# Designing a nanobody against a leucine rich repeat variant

The target is the leucine rich repeat variant from Bifidobacterium adolescentis.

Target sequence: MDWFTQVEALRRGGMPLADAVYSKERLVRAEAARHPDLTPRQERVLSRDPEPLVRALIAMRPGLDPDLADALSYDPDAHVLRAVAARLDLTDGQRARLARSEDAVVQSLIGRADAAAWLDGLPFAPEPAEGRKGLFR

Starting nanobody, numbered sequentially rather than by an antibody scheme: DVQLQESGGGLVQAGGSLRLSCAASGSVLLNGIVGWWRQAPGKEREFVARIIFGFYTELADSVKGRFTISIDSAENTLALQMNRLKPEDTAVYYCFAFLAGKYWGQGTQVTVSS

This is the structural model for those sequences.
């Protein structure tokens, strides 16, 4: 079964989430990282995924374990750092660490009080009403 | 069904630039995997660039530093900015989307003259 068939099955509830979390296909693991029913243990597993896409998706999750958000603030990948920088729950330590990034998007995001705009509309975030944000607002 | 329409192809001198656009319906641009593939005569279709879930970008090694992929939310378009074009970039460029299935556009010809 190819990866996009597995992604479709996961979206419809036809694939066990645990199978998706440990799939060999990075895009299936990415879909798992967006899933509303991930457990804290599964979030931790995916926060250490070899694929930056998967780690970035974990960094976007509402209510992410603060220890995981902090660990991800050290990530070498720009997309992961952008995801962390967009969080509304940044600590002063995390903000100072992100301020050292050379990524222009990270720099723009850490200077804003409402900096979750590029996360707006993602399927696992609350759907915005007339441009409003979910947990990142 | 997802419908994809490409535009912006044409003839350009080596070293020049072109901007391809792909009109897409609904939320496919932000909730799917969207991108560009190309096919030169006598060759198989090859990956050029994609955006995953509206934010995560990937480019083929052969185009890194020269091509940029983006979404224009106001126009509901996927764009491919192609700079420093080479004759080797000559191909039909196809818009691609995955959301509830795989979808391809009709293709747009890009010809780079030496």
């Amino acid at each position: 079964m190819d990866w996009f068939t597995q992604v479709e099955a996961l979206r419809r509830g036809g694939m066990p989430l645990a199978d998706a979390v440990y799939s060999k296909e990075r895009l299936v693991r990415a879909e798992a990282a967006r899933h509303p029913d991930l457990t804290p243990r599964q979030e931790r597993v995916l926060s250490r995924d070899p694929e930056p896409l998967v780690r970035a998706l974990i960094a976007m999750r509402p209510g992410l374990d603060p220890d995981l958000a902090d660990a991800l603030s050290y990530d070498p990948d720009a997309h992961v750092l952008r995801a962390v920088a967009a969080r509304l729950d940044l600590t002063d330590g995390q903000r100072a660490r992100l301020a050292r990034s050379e990524d222009a998007v990270v720099q723009s995001l850490i200077g804003r009080a409402d900096a979750a705009a590029w996360l707006d509309g993602l399927p696992f975030a609350p759907e915005p009403a007339e441009g409003r944000k979910g947990l990142f607002r | 069904d997802v419908q994809l329409q490409e535009s912006g192809g044409g003839l350009v001198q080596a070293g020049g630039s072109l901007r391809l656009s792909c009109a897409a319906s609904g939320s496919v641009l932000l909730n799917g995997i969207v991108g560009w593939w190309r096919q030169a005569p006598g060759k198989e279709r090859e990956f050029v660039a994609r955006i995953i879930f509206g934010f995560y970008t990937e480019l083929a090694d052969s185009v890194k530093g020269r091509f940029t992929i983006s979404i224009d939310s106001a126009e509901n378009t996927l764009a491919l900015q192609m700079n420093r074009l080479k004759p080797e970039d000559t191909a039909v460029y196809y818009c691609f989307a995955f959301l509830a299935g795989k979808y391809w556009g009709q293709g747009t010809q890009v010809t780079v003259s030496s």

Every structure and outcome here is a computed prediction, not a laboratory measurement.

## Step 1: N31S/F98L

Q: Would N31S/F98L hurt the binder's grip on the target?

A: Yes, predicted binding is far weaker, so the starting design remains the current lead. Its CDR3 Phe98 rests on target Trp3, Phe4, Val7 and Glu8, while CDR1 Asn31 only grazes the surface. The variant has no reliable pose. Losing the aromatic ring may be costly, but the substitutions are not tested separately.

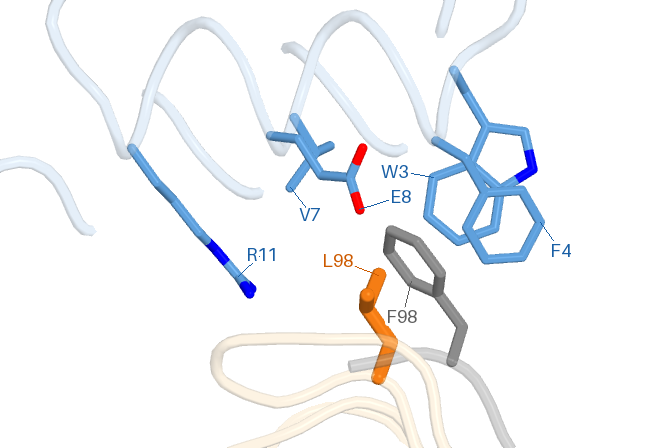
F98L near target Trp3, Phe4, Val7 and Glu8, with the old side chain gray, the new one orange and target residues blue. Here and below, any dashes link polar atoms that lie close in one sampled model; the text counts only contacts that most of the models share.

## Step 2: A100R

Q: What verdict would you give A100R?

A: Favourable; predicted binding goes up, and this becomes the current lead. Alanine and arginine at this CDR3 position both just brush target Glu8. Charge attraction could help, but the contacts show no clear cause.

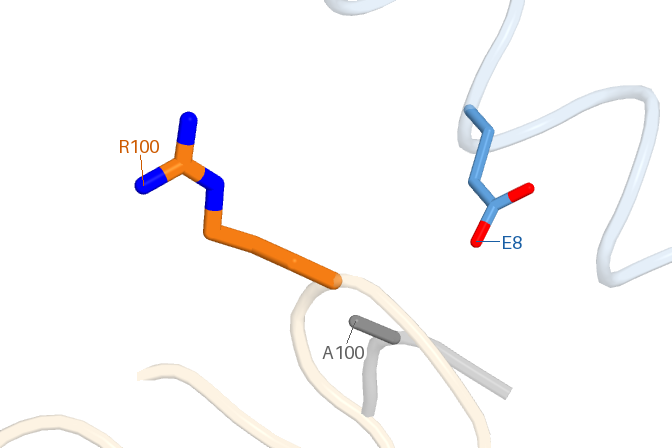
A100R beside target Glu8.

## Step 3: I33F

Q: How does I33F alter recognition of the target?

A: Modelled recognition worsens, so Ile33 stays. Either side chain at this CDR1 position packs against target Trp3 and Leu27, but with phenylalanine, binder Ile52 loses Leu27. The ring may crowd its neighbour.

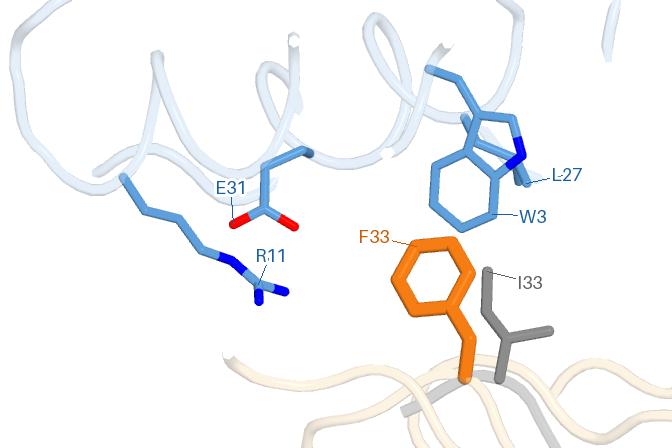
I33F near target Trp3 and Leu27.

## Step 4: F53D

Q: Weaker or stronger: the binder with F53D?

A: Weaker, by prediction, and it is dropped. Phe53 in CDR2 lies against target Ala30, Arg34 and Leu57. Aspartate forms a salt bridge with Arg34 but gives up the other two, the pose shifts, and binder Ile52 loses target Leu27. The charge pair apparently cannot replace the ring's packing.

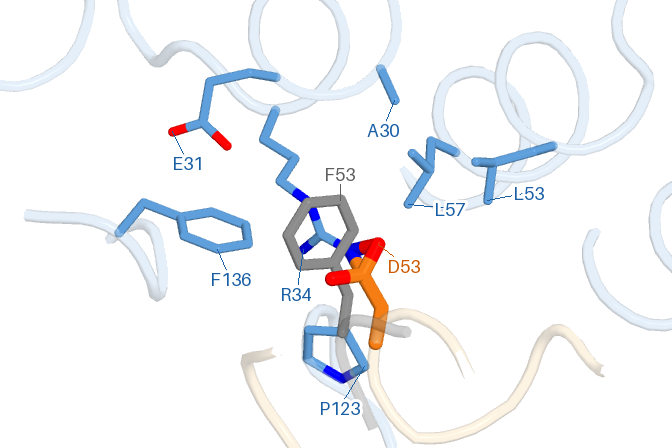
F53D near target Ala30, Arg34 and Leu57.

## Step 5: N31Q/R100I

Q: Please excuse the basic question, but what does N31Q/R100I do to affinity?

A: It sharply reduces predicted affinity, and the current lead stands. Binder Asn31 skims target Arg11 and Arg34, and binder Arg100 skims Glu8. Such light contacts do not explain why the variant finds no dependable pose.

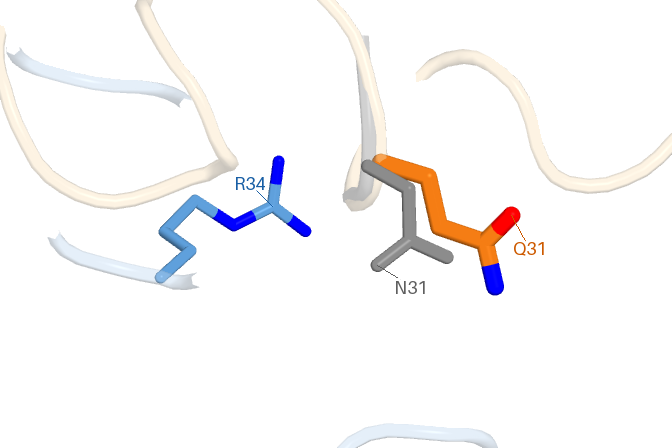
N31Q near target Arg34, overlaid on the earlier design's pose.

## Step 6: I33M/L99R

Q: Would I33M/L99R loosen the binder's hold?

A: No, binding should hold about steady, though neither substitution is kept. Met33 retains target Trp3 but loses Leu27. In CDR3, Leu99's backbone hydrogen bond to target Arg11 gives way to a salt bridge from Arg99 to target Glu127. As the pose shifts, binder Leu30 gains target Pro123 and binder Phe96 loses target Phe4. Gains and losses seem to cancel.

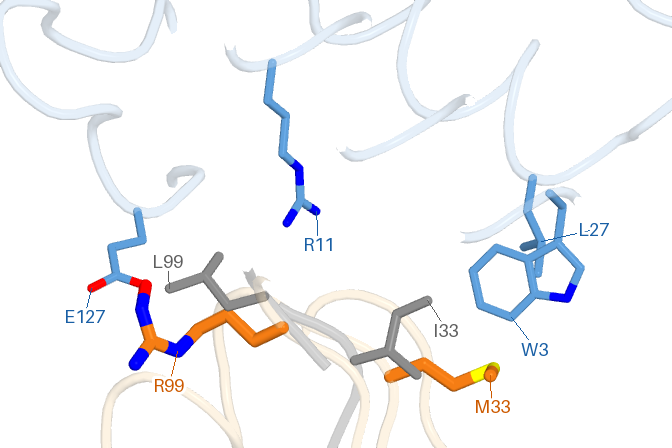
I33M/L99R near target Trp3, Arg11, Leu27 and Glu127.

## Step 7: Y56R

Q: What is your verdict on Y56R?

A: Very unfavourable; predicted binding falls steeply, so Tyr56 stays. This CDR2 ring packs against target Pro52, Leu53 and His79, whereas the arginine variant has no convincing pose. A flexible, charged side chain probably suits this largely nonpolar patch poorly.

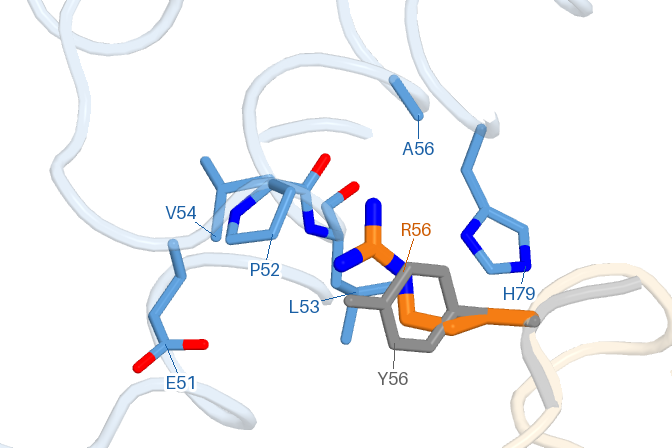
Y56R near target Pro52, Leu53 and His79, overlaid on the earlier design's pose.

## Step 8: L30N/F55N

Q: How does L30N/F55N change recognition?

A: Modelled recognition becomes far worse, and the pair is discarded. Leu30 in CDR1 has no lasting contact, but Phe55 in CDR2 nestles among target Leu53, Ala56, Leu57, Met60 and Trp118. No reliable pose remains. Putting a small polar group on that hydrophobic patch is the likelier cause, though it is not isolated.

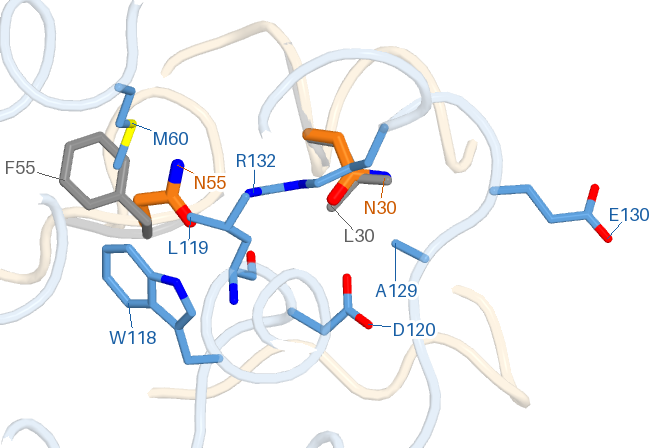
L30N/F55N with target Met60, Trp118 and Leu119, overlaid on the earlier design's pose.

## Step 9: F55V/Y56W

Q: Weaker or stronger with F55V/Y56W?

A: Much weaker in the model, so the current lead stands. Trp56 keeps tyrosine's partners, but Val55 reaches only target Met60. The pose shifts: binder Phe53 gains target Glu31, while binder Ile33, Phe96 and Leu99 lose target Leu27, Phe4 and Arg11, respectively. Valine may be too small, though tryptophan could also contribute.

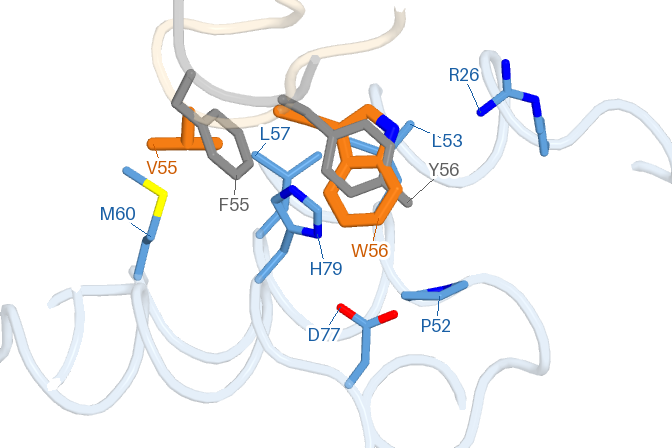
F55V/Y56W near target Pro52, Leu53, Met60 and His79.

## Step 10: K102S

Q: What does K102S do to affinity?

A: It reduces predicted affinity, so Lys102 stays. This CDR3 lysine leans on target Phe4; serine makes no steady contact, and the pose moves. Lysine's long hydrocarbon stem probably supplies useful packing.

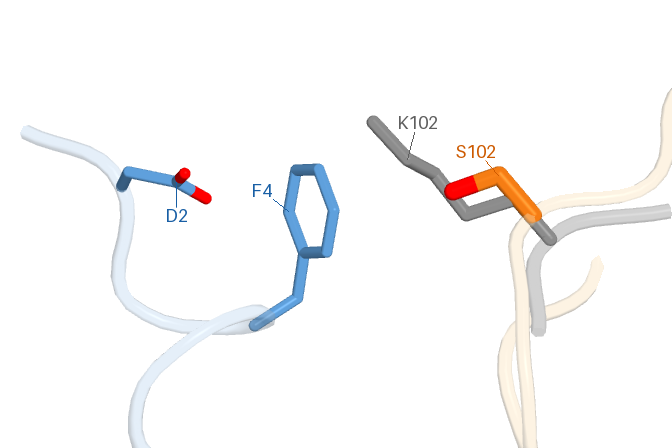
K102S near target Asp2 and Phe4.

## Step 11: R50S/F98R

Q: Would R50S/F98R hurt the binder's grip?

A: Yes, it is expected to weaken binding and is not kept. Ser50 removes a CDR2 positive charge close to target Arg26, but Arg98 keeps only target Trp3 and Phe4, losing Val7 and Glu8. In the shifted pose, binder Phe96 and Lys102 leave target Phe4, and Leu99 loses its bond to target Arg11. These losses seem to outweigh any relief from repulsion.

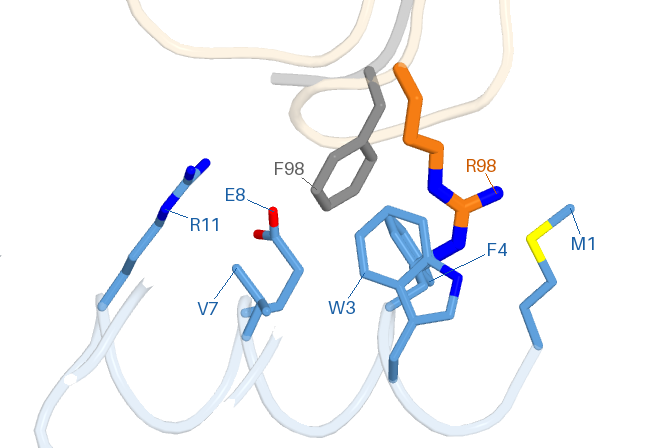
F98R near target Trp3, Phe4, Val7 and Glu8.

## Step 12: F55N/L99Q

Q: What verdict would you give F55N/L99Q?

A: Strongly unfavourable; computed binding plunges, and the current lead stands. Binder Phe55 covers the hydrophobic patch and Leu99's backbone bonds to target Arg11, but the variant has no trustworthy pose. F55N is shared with step 8, which casts suspicion on it without clearing L99Q.

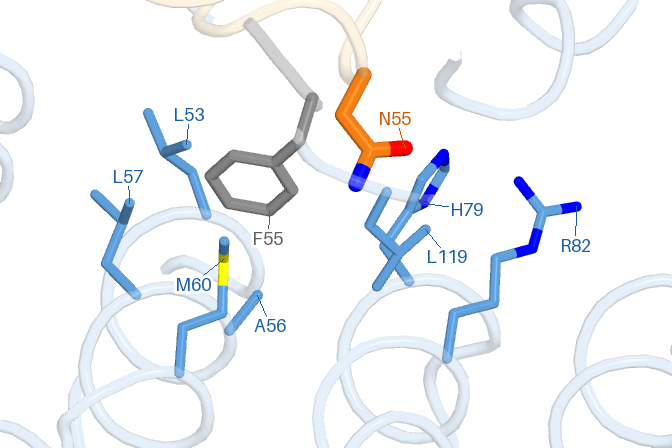
F55N near target Leu53, Ala56, Leu57 and Met60.

## Step 13: L30R/F53Y

Q: How does L30R/F53Y affect recognition?

A: Predicted recognition improves, and both substitutions join A100R in the current lead. The pose shifts, and Arg30 packs against target Pro123, where leucine had no steady partner. Tyr53 keeps target Ala30, Arg34 and Leu57 and adds a hydrogen bond to Glu31. Unlike aspartate, it gains a polar contact while retaining the ring. Either substitution could account for the benefit.

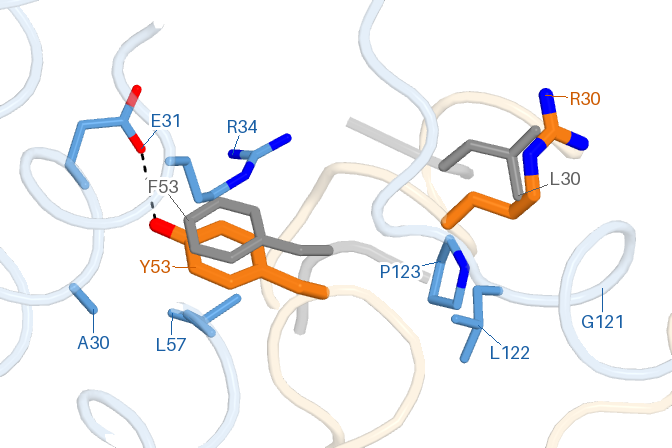
L30R/F53Y near target Ala30, Glu31, Arg34, Leu57 and Pro123.

## Step 14: N31P

Q: Weaker or stronger: the binder with N31P?

A: Neither; predicted binding is about level, and proline is not adopted. Binder Asn31 now hydrogen bonds to target Arg34, which proline merely brushes. That bond appears dispensable.

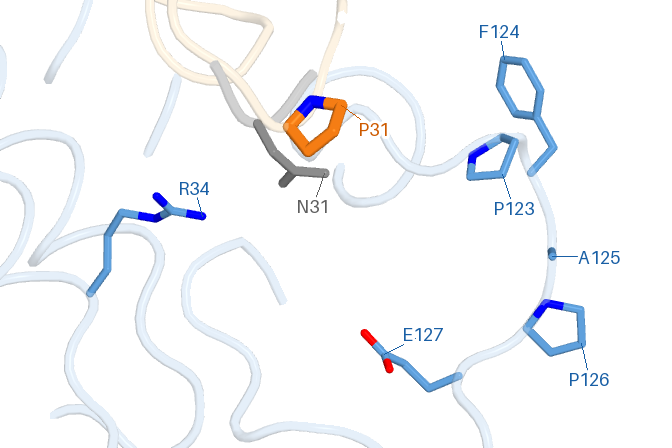
N31P near target Arg34 and Pro123.

## Step 15: F55Y/Y56H

Q: Another basic question: what does F55Y/Y56H do to affinity?

A: It greatly reduces expected affinity, so the current lead stands. Binder Phe55 now covers target Leu53, Ala56, Leu57, Met60 and His79, beside Tyr56 on Pro52, Leu53 and His79. The variant has no dependable pose. Both new rings are more polar, which may suit this surface poorly, but their effects cannot be separated.

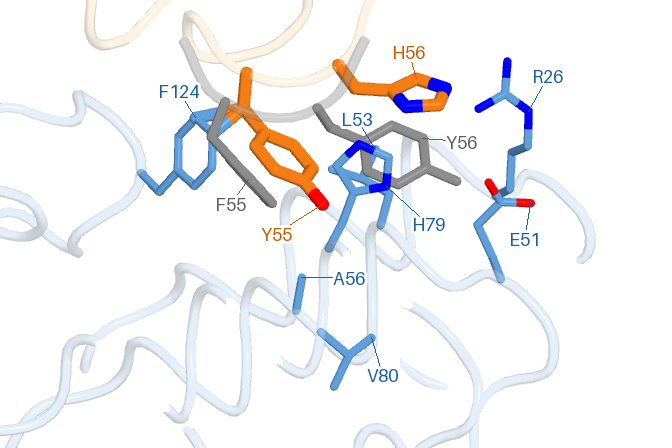
F55Y/Y56H near target Leu53, Ala56 and His79.

## Step 16: N31Q/F98Y

Q: Would N31Q/F98Y weaken the binder's hold?

A: No, it is predicted to strengthen it, and this becomes the current lead. Gln31 gives up the hydrogen bond to target Arg34, only grazing it and Glu127. Tyr98 keeps target Trp3, Phe4 and Val7 and adds a hydrogen bond to Glu8, a plausible but unisolated source of the gain. Gln31's tolerance here points toward R100I as the trouble in step 5, although the background differs.

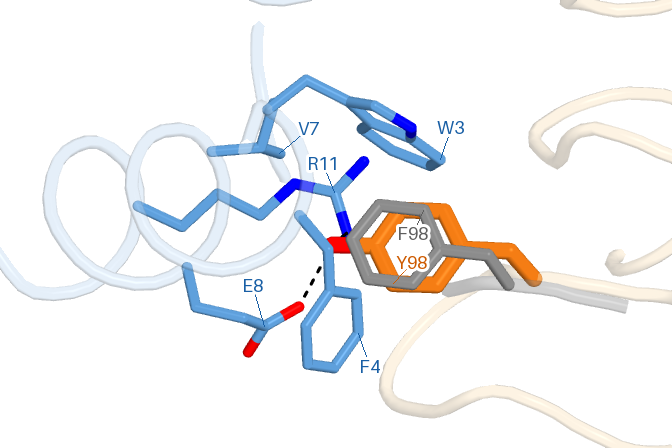
F98Y near target Trp3, Phe4, Val7 and Glu8.

## Step 17: F55R/R100H

Q: What is the verdict on F55R/R100H?

A: Very unfavourable; predicted binding drops sharply, and the pair is discarded. Binder Phe55 sits on its hydrophobic patch, while Arg100 lightly touches target Glu8 and Arg11. No reliable pose emerges. Placing a charge on that patch is probably costly, and losing Arg100 may add to it.

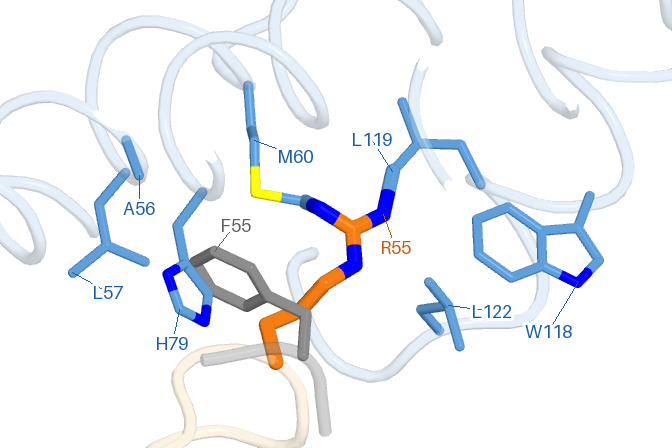
F55R near target Ala56, Leu57, Met60 and His79.

## What this target wants

The best design comes from step 16 and carries L30R/N31Q/F53Y/F98Y/A100R. It is predicted to bind far better than the start, with moderate confidence in its interface.

Final sequence: DVQLQESGGGLVQAGGSLRLSCAASGSVLRQGIVGWWRQAPGKEREFVARIIYGFYTELADSVKGRFTISIDSAENTLALQMNRLKPEDTAVYYCFAYLRGKYWGQGTQVTVSS

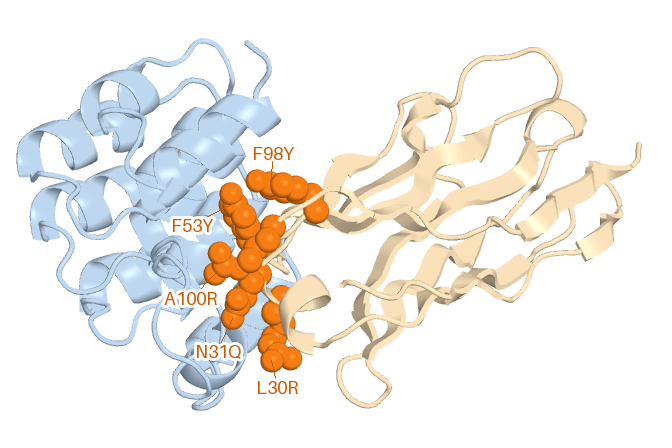
The final complex, with the target pale blue, the binder pale orange and side chains that differ from the start as orange spheres.

The predictions favor keeping binder Phe55 and Tyr56 on the helical surface formed by target Pro52, Leu53, Ala56, Leu57, Met60 and His79. Every variant changing either ring fares far worse, although only Y56R is tested alone. At binder positions 53 and 98, they favor tyrosine, which preserves ring packing while hydrogen bonding to target Glu31 and Glu8, respectively. Both tyrosines arrive with a second substitution.

Around these, the models favor Ile33 against target Trp3 and Leu27, the long Lys102 against target Phe4, and Arg100 near target Glu8. Arg30 is part of a beneficial pair, and position 31 seems more permissive. The final model also retains binder Ile52's packing, binder Glu58's salt bridge to target Arg26, and backbone bonds from binder Thr57 and Leu99 to target His79 and Arg11.

The predictions discourage small or charged replacements for the interface rings, a bulky ring at binder position 33, and trading broad packing for a single salt bridge.